Designing a minibinder against an HTH rpiR-type domain-containing protein

The target, an HTH rpiR-type domain-containing protein: MSSGQQVRAQSAAITPSGEPSDHERLPADRVRALFDGHRLSPGQRRIAQYLIDHLTDAVFLSITELAERVGVSQPSVTRFATSLGYSGYPALRDVLQPIALSAVAATPEGREASRHNELQAAVDAEIENLEHVRRLVANTTQVLEIGRELAASVPLTVLGLRISVSLAEYFAYAARRIHPDVRLVTRGGSVAYDALLQSRSAGGTWVLAFAMPRHAKETLAAMRTARSAGLRIALITDTTLGPLVDEADVALAAGTGSRLVFDSYAAPSVLAAALLQAMADADPERTQARLEEYEQAADKHGFFL

The starting binder: SNKGESEILAIIVIQEDRLEEDGWHTYNIVIVIKRNADGSIDIWIFEFDEYINFLSQDFFHFPADQ

Backbone model:
């Protein structure tokens, strides 16, 4: 009976029904999904990337404004929409707008007021990036399969150039605690070429590459060398589009924090840790034995307080 | 005065409770107001249910001074 009319005070929280759904994915990921599976020209990739990177603002631009912002012609924007199966850009935009606003609809307080300072806004952006990683790993099958493959690659080569050196070093250090032969490559050119060939000769089957937020030409060259040598490539990056993704056998994307002077790698680092866990789970006896050996050495030599 | 650039002037979120045959339901209404480069105003109104499923949108265009 409807005798118990209850007008609740506006609630800031929406209790989910318990299972993943489209509205629980980040808006940018839902938009990426609309573009995935289509072969896009270089100009079309720029349009797609601009929409993903500026979603809330970009979906309210006219075709003229969008074309100007991206640096393409209006017919290029129209062809982008039609190549995706829409009748034109207005039809594509009409689909993108509610996706872009779903996050705003879920958090009604505070939208009008930019009440957050710049540092808090940067943290909020990182929380969004981490929500994407949480959703990515909700289907554990892919992460577990990649972890098993990386664990079985002996040696395992870890590649990170330029700013991506730091994540590659983190991963390699941790991986060495559970994996018998991890080889870190942080320099491009002939050094990377020689290391990749040597890894393959020693029986390696996989390279794990880190590349974000800038995609270096030397990284692409190293990945192509690895492929030519017969290595398969897993890539942790910040986008699902582009030449590096095209060269990878598996690509996992985690957004970087770019709202401040220097980028944040919070989300990519959690994704890297998830892969390390999957590698550990792939060979539990080896993992336990190697971790016990490390703890015994640490105790014997007094490494920690 | 406008410099020939467009901008989003506001994004407003309103929650509205409505009594329907099966009880009370909360709707989330998002209003987007944009000023275009020519001075015209565009307004979008989006409606989402309480589970953030998209329900409808409306669009209104107000020309710059005639």
């Amino acid at each position: 009976m409807s005798s118990g009319q209850q007008v609740r005070a506006q609630s800031a929280a929406i209790t989910p029904s318990g299972e993943p759904s489209d509205h629980e994915r980040l808006p940018a990921d839902r938009v990426r999904a609309l573009f995935d599976g289509h072969r896009l020209s270089p100009g079309q990739r720029r349009i797609a990337q601009y929409l993903i990177d500026h979603l809330t603002d970009a979906v309210f631009l006219s075709i003229t404004e969008l074309a100007e912002r991206v640096g393409v012609s209006q017919p290029s924007v129209t062809r982008f929409a039609t190549s995706l199966g829409y009748s034109g850009y207005p039809a594509l935009r009409d689909v993108l707008q509610p996706i872009a606003l779903s996050a705003v609809a879920a958090t009604p307080e505070g939208r009008e007021a930019s009440r957050h300072n710049e540092l808090q806004a940067a943290v909020d952006a990182e929380i969004e990036n981490l929500e994407h990683v949480r959703r990515l790993v909700a289907n554990t099958t892919q992460v577990l399969e990649i972890g098993r493959e990386l664990a079985a690659s002996v040696p395992l080569t870890v590649l990170g150039l330029r700013i991506s050196v730091s994540l590659a070093e983190y991963f390699a250090y941790a991986a060495r605690r559970i994996h018998p032969d991890v080889r870190l490559v942080t320099r491009g050119g002939s050094v990377a070429y020689d290391a990749l060939l040597q890894s393959r000769s020693a029986g390696g089957t996989w390279v794990l590459a880190f590349a974000m937020p800038r995609h270096a030409k030397e990284t692409l060259a190293a990945m192509r060398t690895a492929r030519s040598a017969g290595l398969r490539i897993a890539l942790i990056t910040d986008t699902t589009l582009g030449p590096l993704v095209d060269e990878a056998d598996v690509a996992l994307a985690a957004g970087t924090g770019s709202r401040l002077v220097f980028d944040s790698y919070a989300a990519p680092s959690v994704l890297a840790a998830a892969l390390l866990q999957a590698m550990a789970d792939a060979d539990p006896e080896r993992t336990q034995a190697r971790l016990e050996e490390y703890e015994q050495a640490a105790d014997k030599h007094g490494f920690f307080l | 005065s406008n410099k020939g650039e467009s901008e989003i002037l506001a994004i407003i979120v309103i929650q509205e409770d409505r009594l329907e045959e099966d009880g009370w339901h909360t709707y989330n209404i998002v209003i987007v107001i944009k000023r275009n480069a020519d001075g015209s105003i565009d307004i979008w109104i989006f409606e989402f249910d309480e589970y953030i499923n998209f329900l409808s949108q409306d669009f209104f265009h107000f020309p710059a001074d005639q």

Every structure and outcome here is a model's prediction, not an experimental finding.

Q: In round 1, which direction does binding move with S6Q+Q15M+F48I?

A: Sharply downward, by prediction. In the starting binder, Ser6 hydrogen-bonds to target Glu65, and Phe48, on the third strand, lies against the target's helical Pro98, Leu101, Ser102 and Ala105. The variant cannot be placed reliably. Losing the broad ring may matter, but the three replacements cannot be separated.

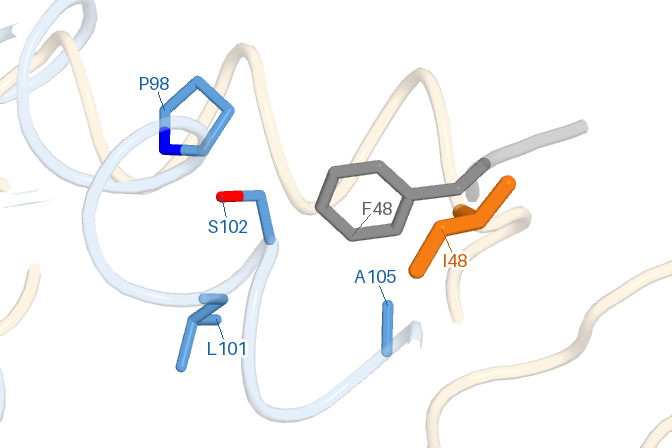
F48I beside target Pro98, Leu101, Ser102 and Ala105, with the old side chain gray, the new one orange and target residues blue. Only one of the repeated predictions is pictured each time, with dashes for its possible hydrogen bonds; the text counts only contacts that most of the models share.

Q: Would K34F+F48K+N53K be preferred over the best design so far for engaging the target?

A: No, the starting design is predicted to bind far better. Its Lys34 forms a salt bridge with target Glu65 and a hydrogen bond to the backbone of target Phe60, neither possible for a phenylalanine side chain. F48K also brings charge to a mostly nonpolar patch. Either could explain why no dependable complex emerges.

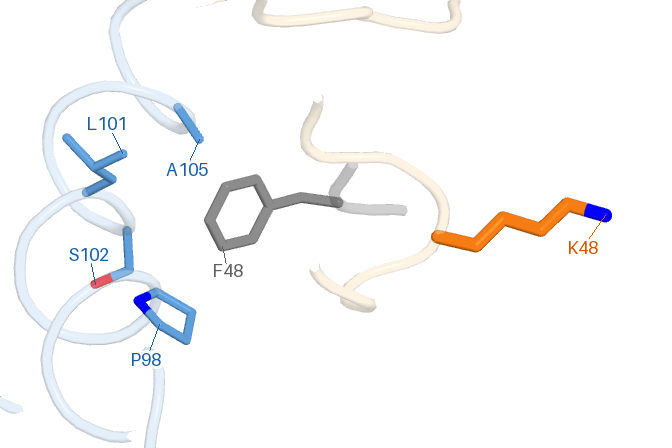
F48K with target Pro98, Leu101, Ser102 and Ala105.

Q: What is the expected binding outcome of L19G+F48V+F54W?

A: Probably diminished binding. Binder Val48 only grazes target Ala105, while Trp54 extends the loop's contact from target Pro98 to Leu101 and Ala105. The binder shifts, and its Ile52 loses target His23 and Ser102. Tryptophan may partly cover the surface that Phe48 vacates.

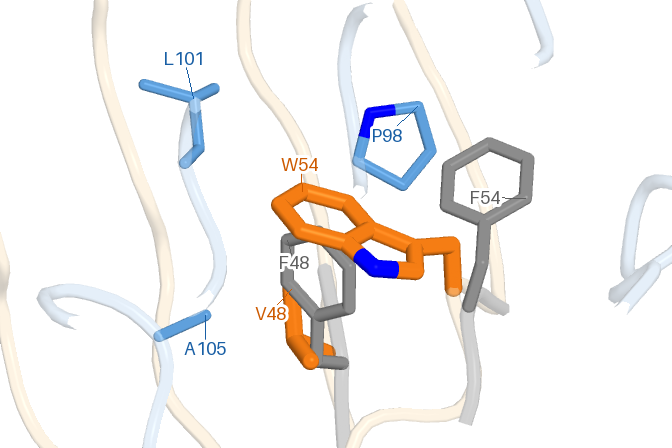
F48V+F54W with target Pro98, Leu101 and Ala105.

Q: True or false: relative to the best design so far, Q15V+W44R+F54Q would favor binding.

A: False; it is predicted to disfavor binding strongly. Binder Trp44 originally rests against target Phe60 and Gln97, hydrogen-bonding to the latter, and binder Phe54 covers target Pro98. The variant has no trustworthy placement, perhaps because flexible polar side chains replace those rings poorly.

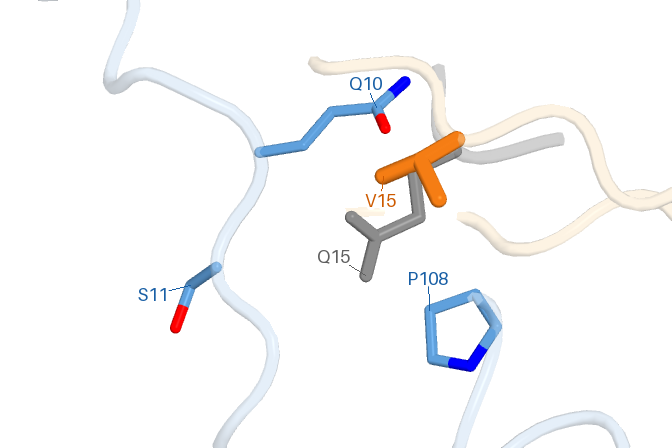
Q15V with target Gln10, Ser11 and Pro108.

Q: True or false: Q15L+F54M binds less tightly than the best design so far.

A: False; predicted binding is roughly equal, so the starting design stays. Binder position 15 has no lasting contact either way, and Met54 meets target Pro98 as phenylalanine does. Another nonpolar side chain apparently suffices there.

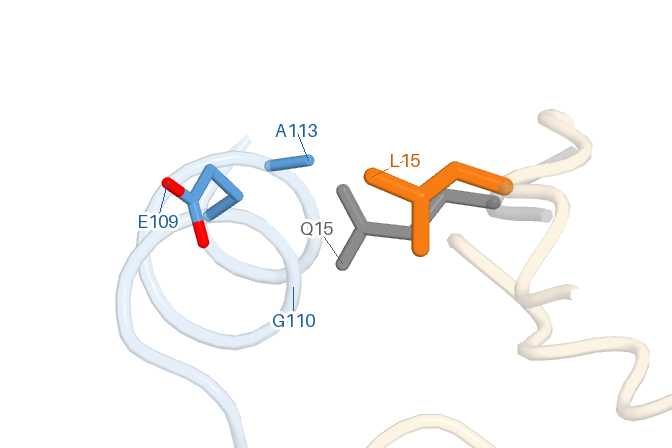
Q15L with target Glu109, Gly110 and Ala113.

Q: In round 6, which direction does binding move with Q15H+K34Y+F46W?

A: Steeply downward in the model. Binder Phe46 nestles among target Phe60, Gln97, Pro98 and Leu101, where tryptophan may be too bulky, and K34Y removes the charge that pairs with target Glu65. Without a reliable structure for the variant, both explanations remain guesses.

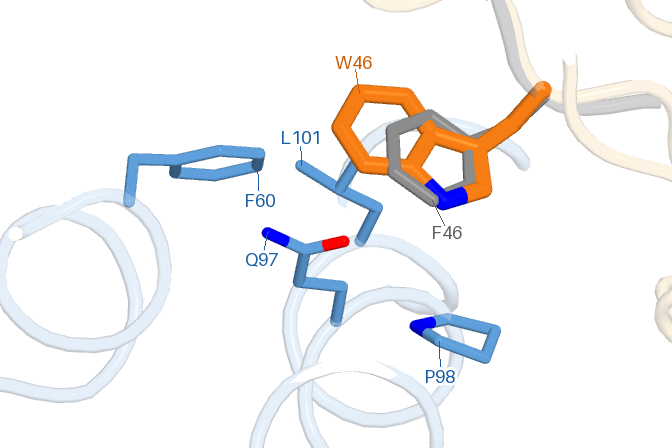
F46W with target Phe60, Gln97, Pro98 and Leu101.

Q: Would R18V+Q57R be preferred over the best design so far?

A: Yes, it is predicted to bind better, and both replacements carry forward. On the binder's fourth strand, Gln57 only brushes the target. Arg57 lies against target Asp94 and hydrogen-bonds to its backbone and to Gln97. Arginine's reach and hydrogen-bond donors plausibly explain the gain, since binder position 18 makes no steady contact, although neither replacement is tested alone.

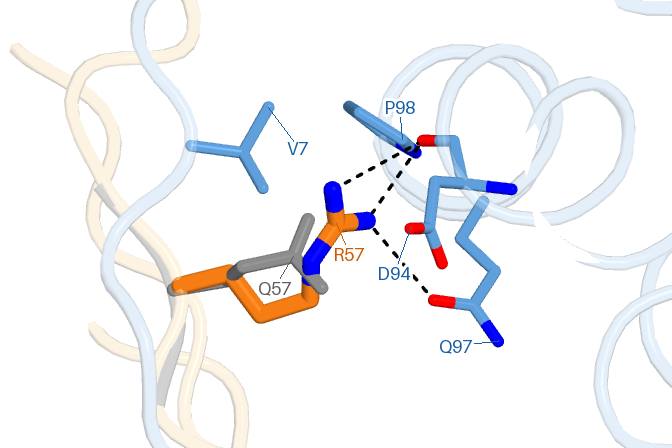
Q57R with target Asp94, Gln97 and Pro98.

Q: What is the expected binding outcome of N2D+F48Y?

A: Probably unchanged binding, and neither replacement is kept. Binder Tyr48 preserves the ring's contacts with target Pro98, Leu101 and Ala105, adds Ser102, and hydrogen-bonds to the Pro98 backbone. The additions bring no evident benefit, suggesting that the ring itself is what counts.

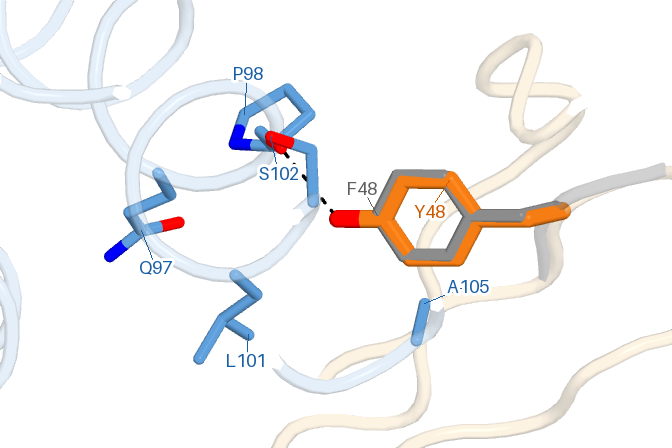
F48Y with target Pro98, Leu101, Ser102 and Ala105.

Q: True or false: relative to the best design so far, F48L+N53K would favor binding.

A: False; modelled binding is far weaker. Binder Leu48 scarcely reaches target Pro98, and the neighboring Tyr51 and Ile52 lose their hold on target His23, with Ile52 also leaving target Ala106. Binder position 53 has no stable contact before or after, so the likelier cause is that leucine, though hydrophobic, cannot cover the helix as a flat ring does.

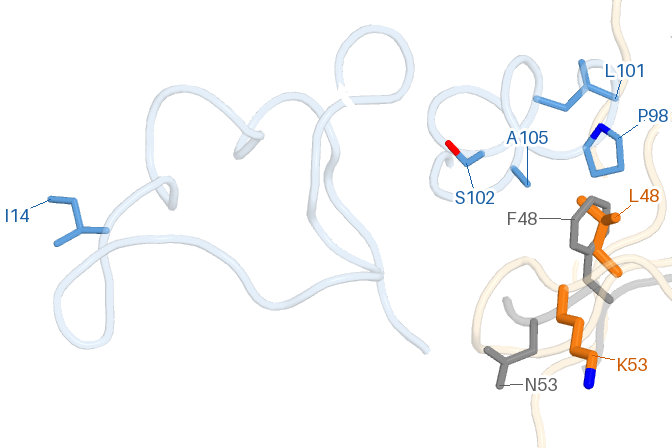
F48L+N53K with target Pro98, Leu101, Ser102 and Ala105.

Q: True or false: E16V+D17E+N28R binds less tightly than the best design so far.

A: False; it is predicted to bind more tightly, and all three replacements carry forward. On the binder's second strand, Asn28 just skims target Ala105, whereas Arg28 hydrogen-bonds to the backbones of Ala105 and Thr107, where the helix ends. The binder shifts, and its Leu9 and Ile11 gain backbone hydrogen bonds to target Arg111 and Glu112, respectively. Arginine suits the exposed carbonyls of a helix end and may steady the following loop, though binder positions 16 and 17 could help indirectly.

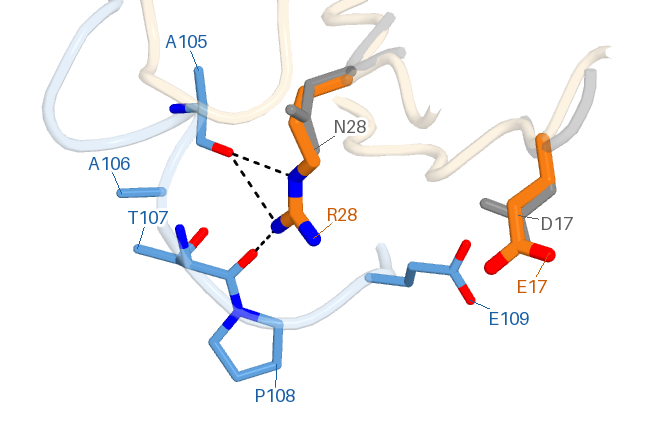
D17E+N28R with target Ala105, Thr107 and Glu109.

Q: In round 11, which direction does binding move with S6W+R28Q+F48V?

A: Far downward, as computed. Binder Trp6 trades a hydrogen bond for packing against target Asp57, Leu61, Glu65 and Arg69. However, binder Gln28 keeps target Ala105 but loses Thr107, binder Val48 hardly touches the helix, and the bonds to target Arg111 and Glu112 disappear. These losses seem to outweigh the new packing.

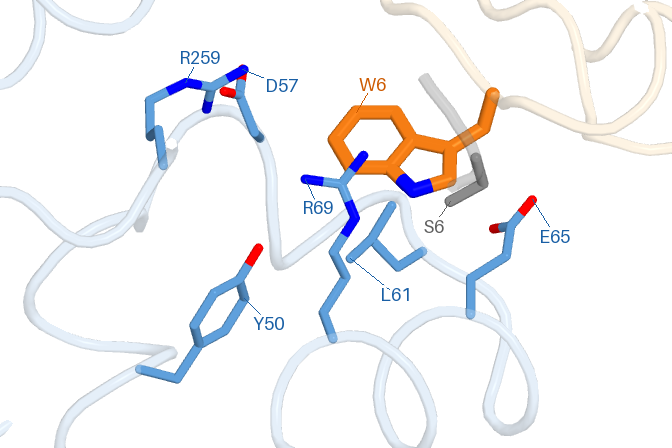
S6W with target Asp57, Leu61, Glu65 and Arg69.

Q: Would I14N+K34H+F54L be preferred over the best design so far?

A: No, the best design so far is expected to bind much better. The variant finds no convincing position on the target. Histidine, shorter than lysine and mostly neutral, probably cannot maintain the links from binder position 34 to target Phe60 and Glu65, but the other replacements may contribute.

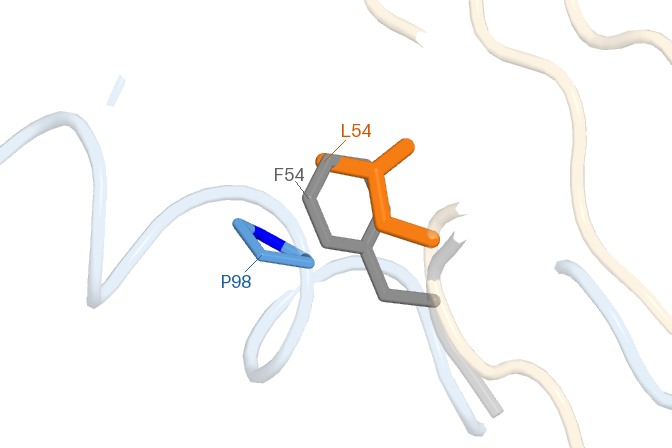
F54L with target Pro98.

Q: What is the expected binding outcome of R28Y+W44F+R57T?

A: Probably greatly diminished binding. Binder Phe44 still meets target Phe60, but Tyr28 and Thr57 lose the arginines' hydrogen bonds, and the binder's first strand again gives up its bonds to target Arg111 and Glu112. The missing arginines are the likelier cause.

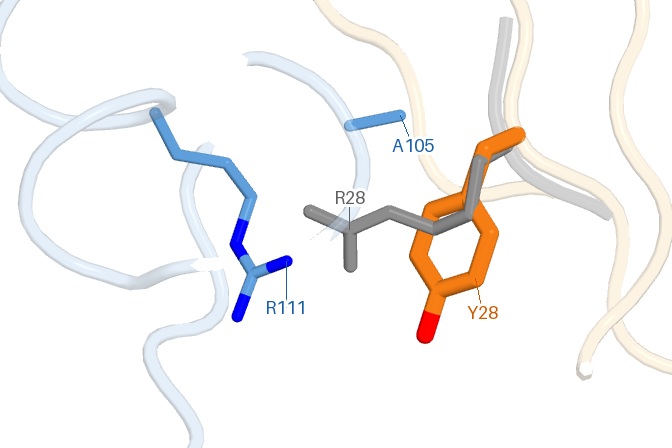
R28Y with target Ala105 and Arg111.

Q: True or false: relative to the best design so far, I11N+V30Y would favor binding.

A: False; predicted binding falls steeply. Binder Asn11 loses the backbone pairing and packing with target Glu112. Binder Tyr30 keeps target Leu101 but exchanges Ala105 for Val104, and binder Ile8 leaves target Phe60. The larger ring may displace the sheet, or asparagine, a poor strand former, may loosen it.

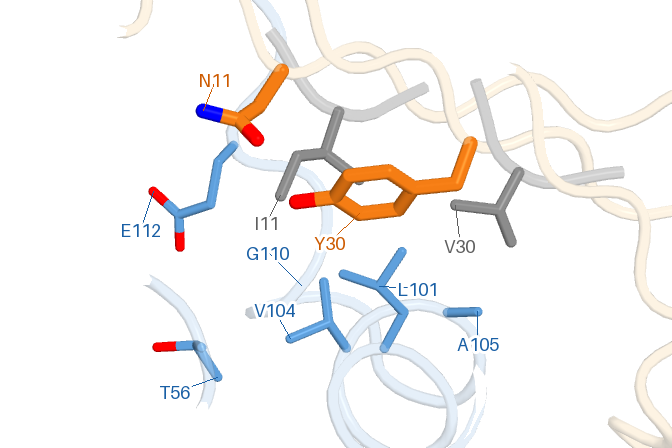
I11N+V30Y with target Leu101, Val104, Ala105 and Glu112.

Q: True or false: I11V+I14T+R57K binds less tightly than the best design so far.

A: True, it is predicted to bind less tightly. Binder Thr14 gains a hydrogen bond to target Glu109, and binder Lys57 keeps target Gln97 while exchanging the bond to the Asp94 backbone for a salt bridge. Yet binder Val11 and Leu9 lose their backbone bonds to the target loop. Isoleucine's extra carbon may help seat the strand, though this round does not isolate it.

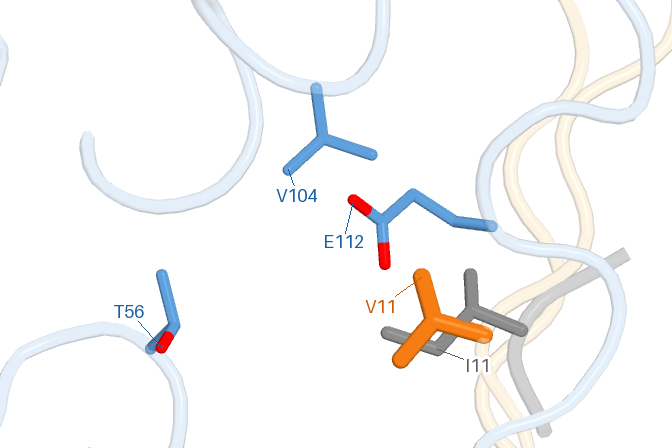
I11V with target Thr56, Val104 and Glu112.

The best design overall carries E16V+D17E+R18V+N28R+Q57R and is predicted to bind far better than the start: SNKGESEILAIIVIQVEVLEEDGWHTYRIVIVIKRNADGSIDIWIFEFDEYINFLSRDFFHFPADQ

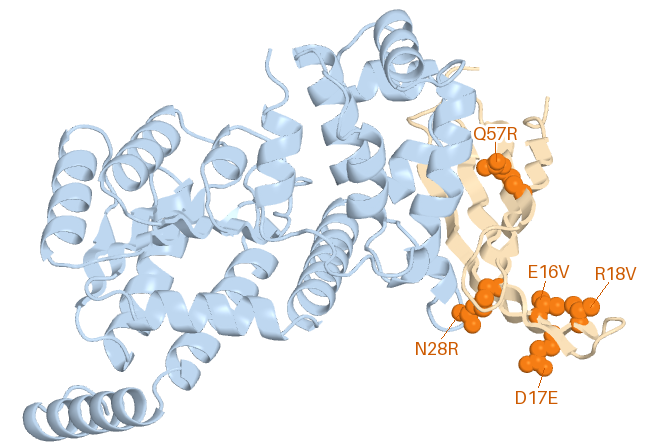
The final complex, with the target pale blue, the binder pale orange and side chains that differ from the start as orange spheres.

The predictions favor a nonpolar sheet face against target Phe60, Pro98, Leu101 and Ala105. The binder supplies it with compact Val30 and Val32 and aromatic Trp44, Phe46 and Phe48, flanked by Ile8, Ile52 and Phe54. Tyrosine appears acceptable at 48, and methionine at 54.

Around that face, they favor long, positively charged binder side chains: Lys34 for target Glu65 and the Phe60 backbone, Arg57 for target Asp94 and Gln97, and Arg28 for the target backbone at Ala105 and Thr107. The binder's first strand, with isoleucine at 11, adds backbone hydrogen bonds along the target loop from Glu109 to Glu112.

The binder changes to avoid, all inferred from combined replacements, are a nonaromatic residue at 48, a ring in place of Lys34, the loss of either arginine, a smaller residue at 11, charge at 44, and extra bulk at 30 or 46.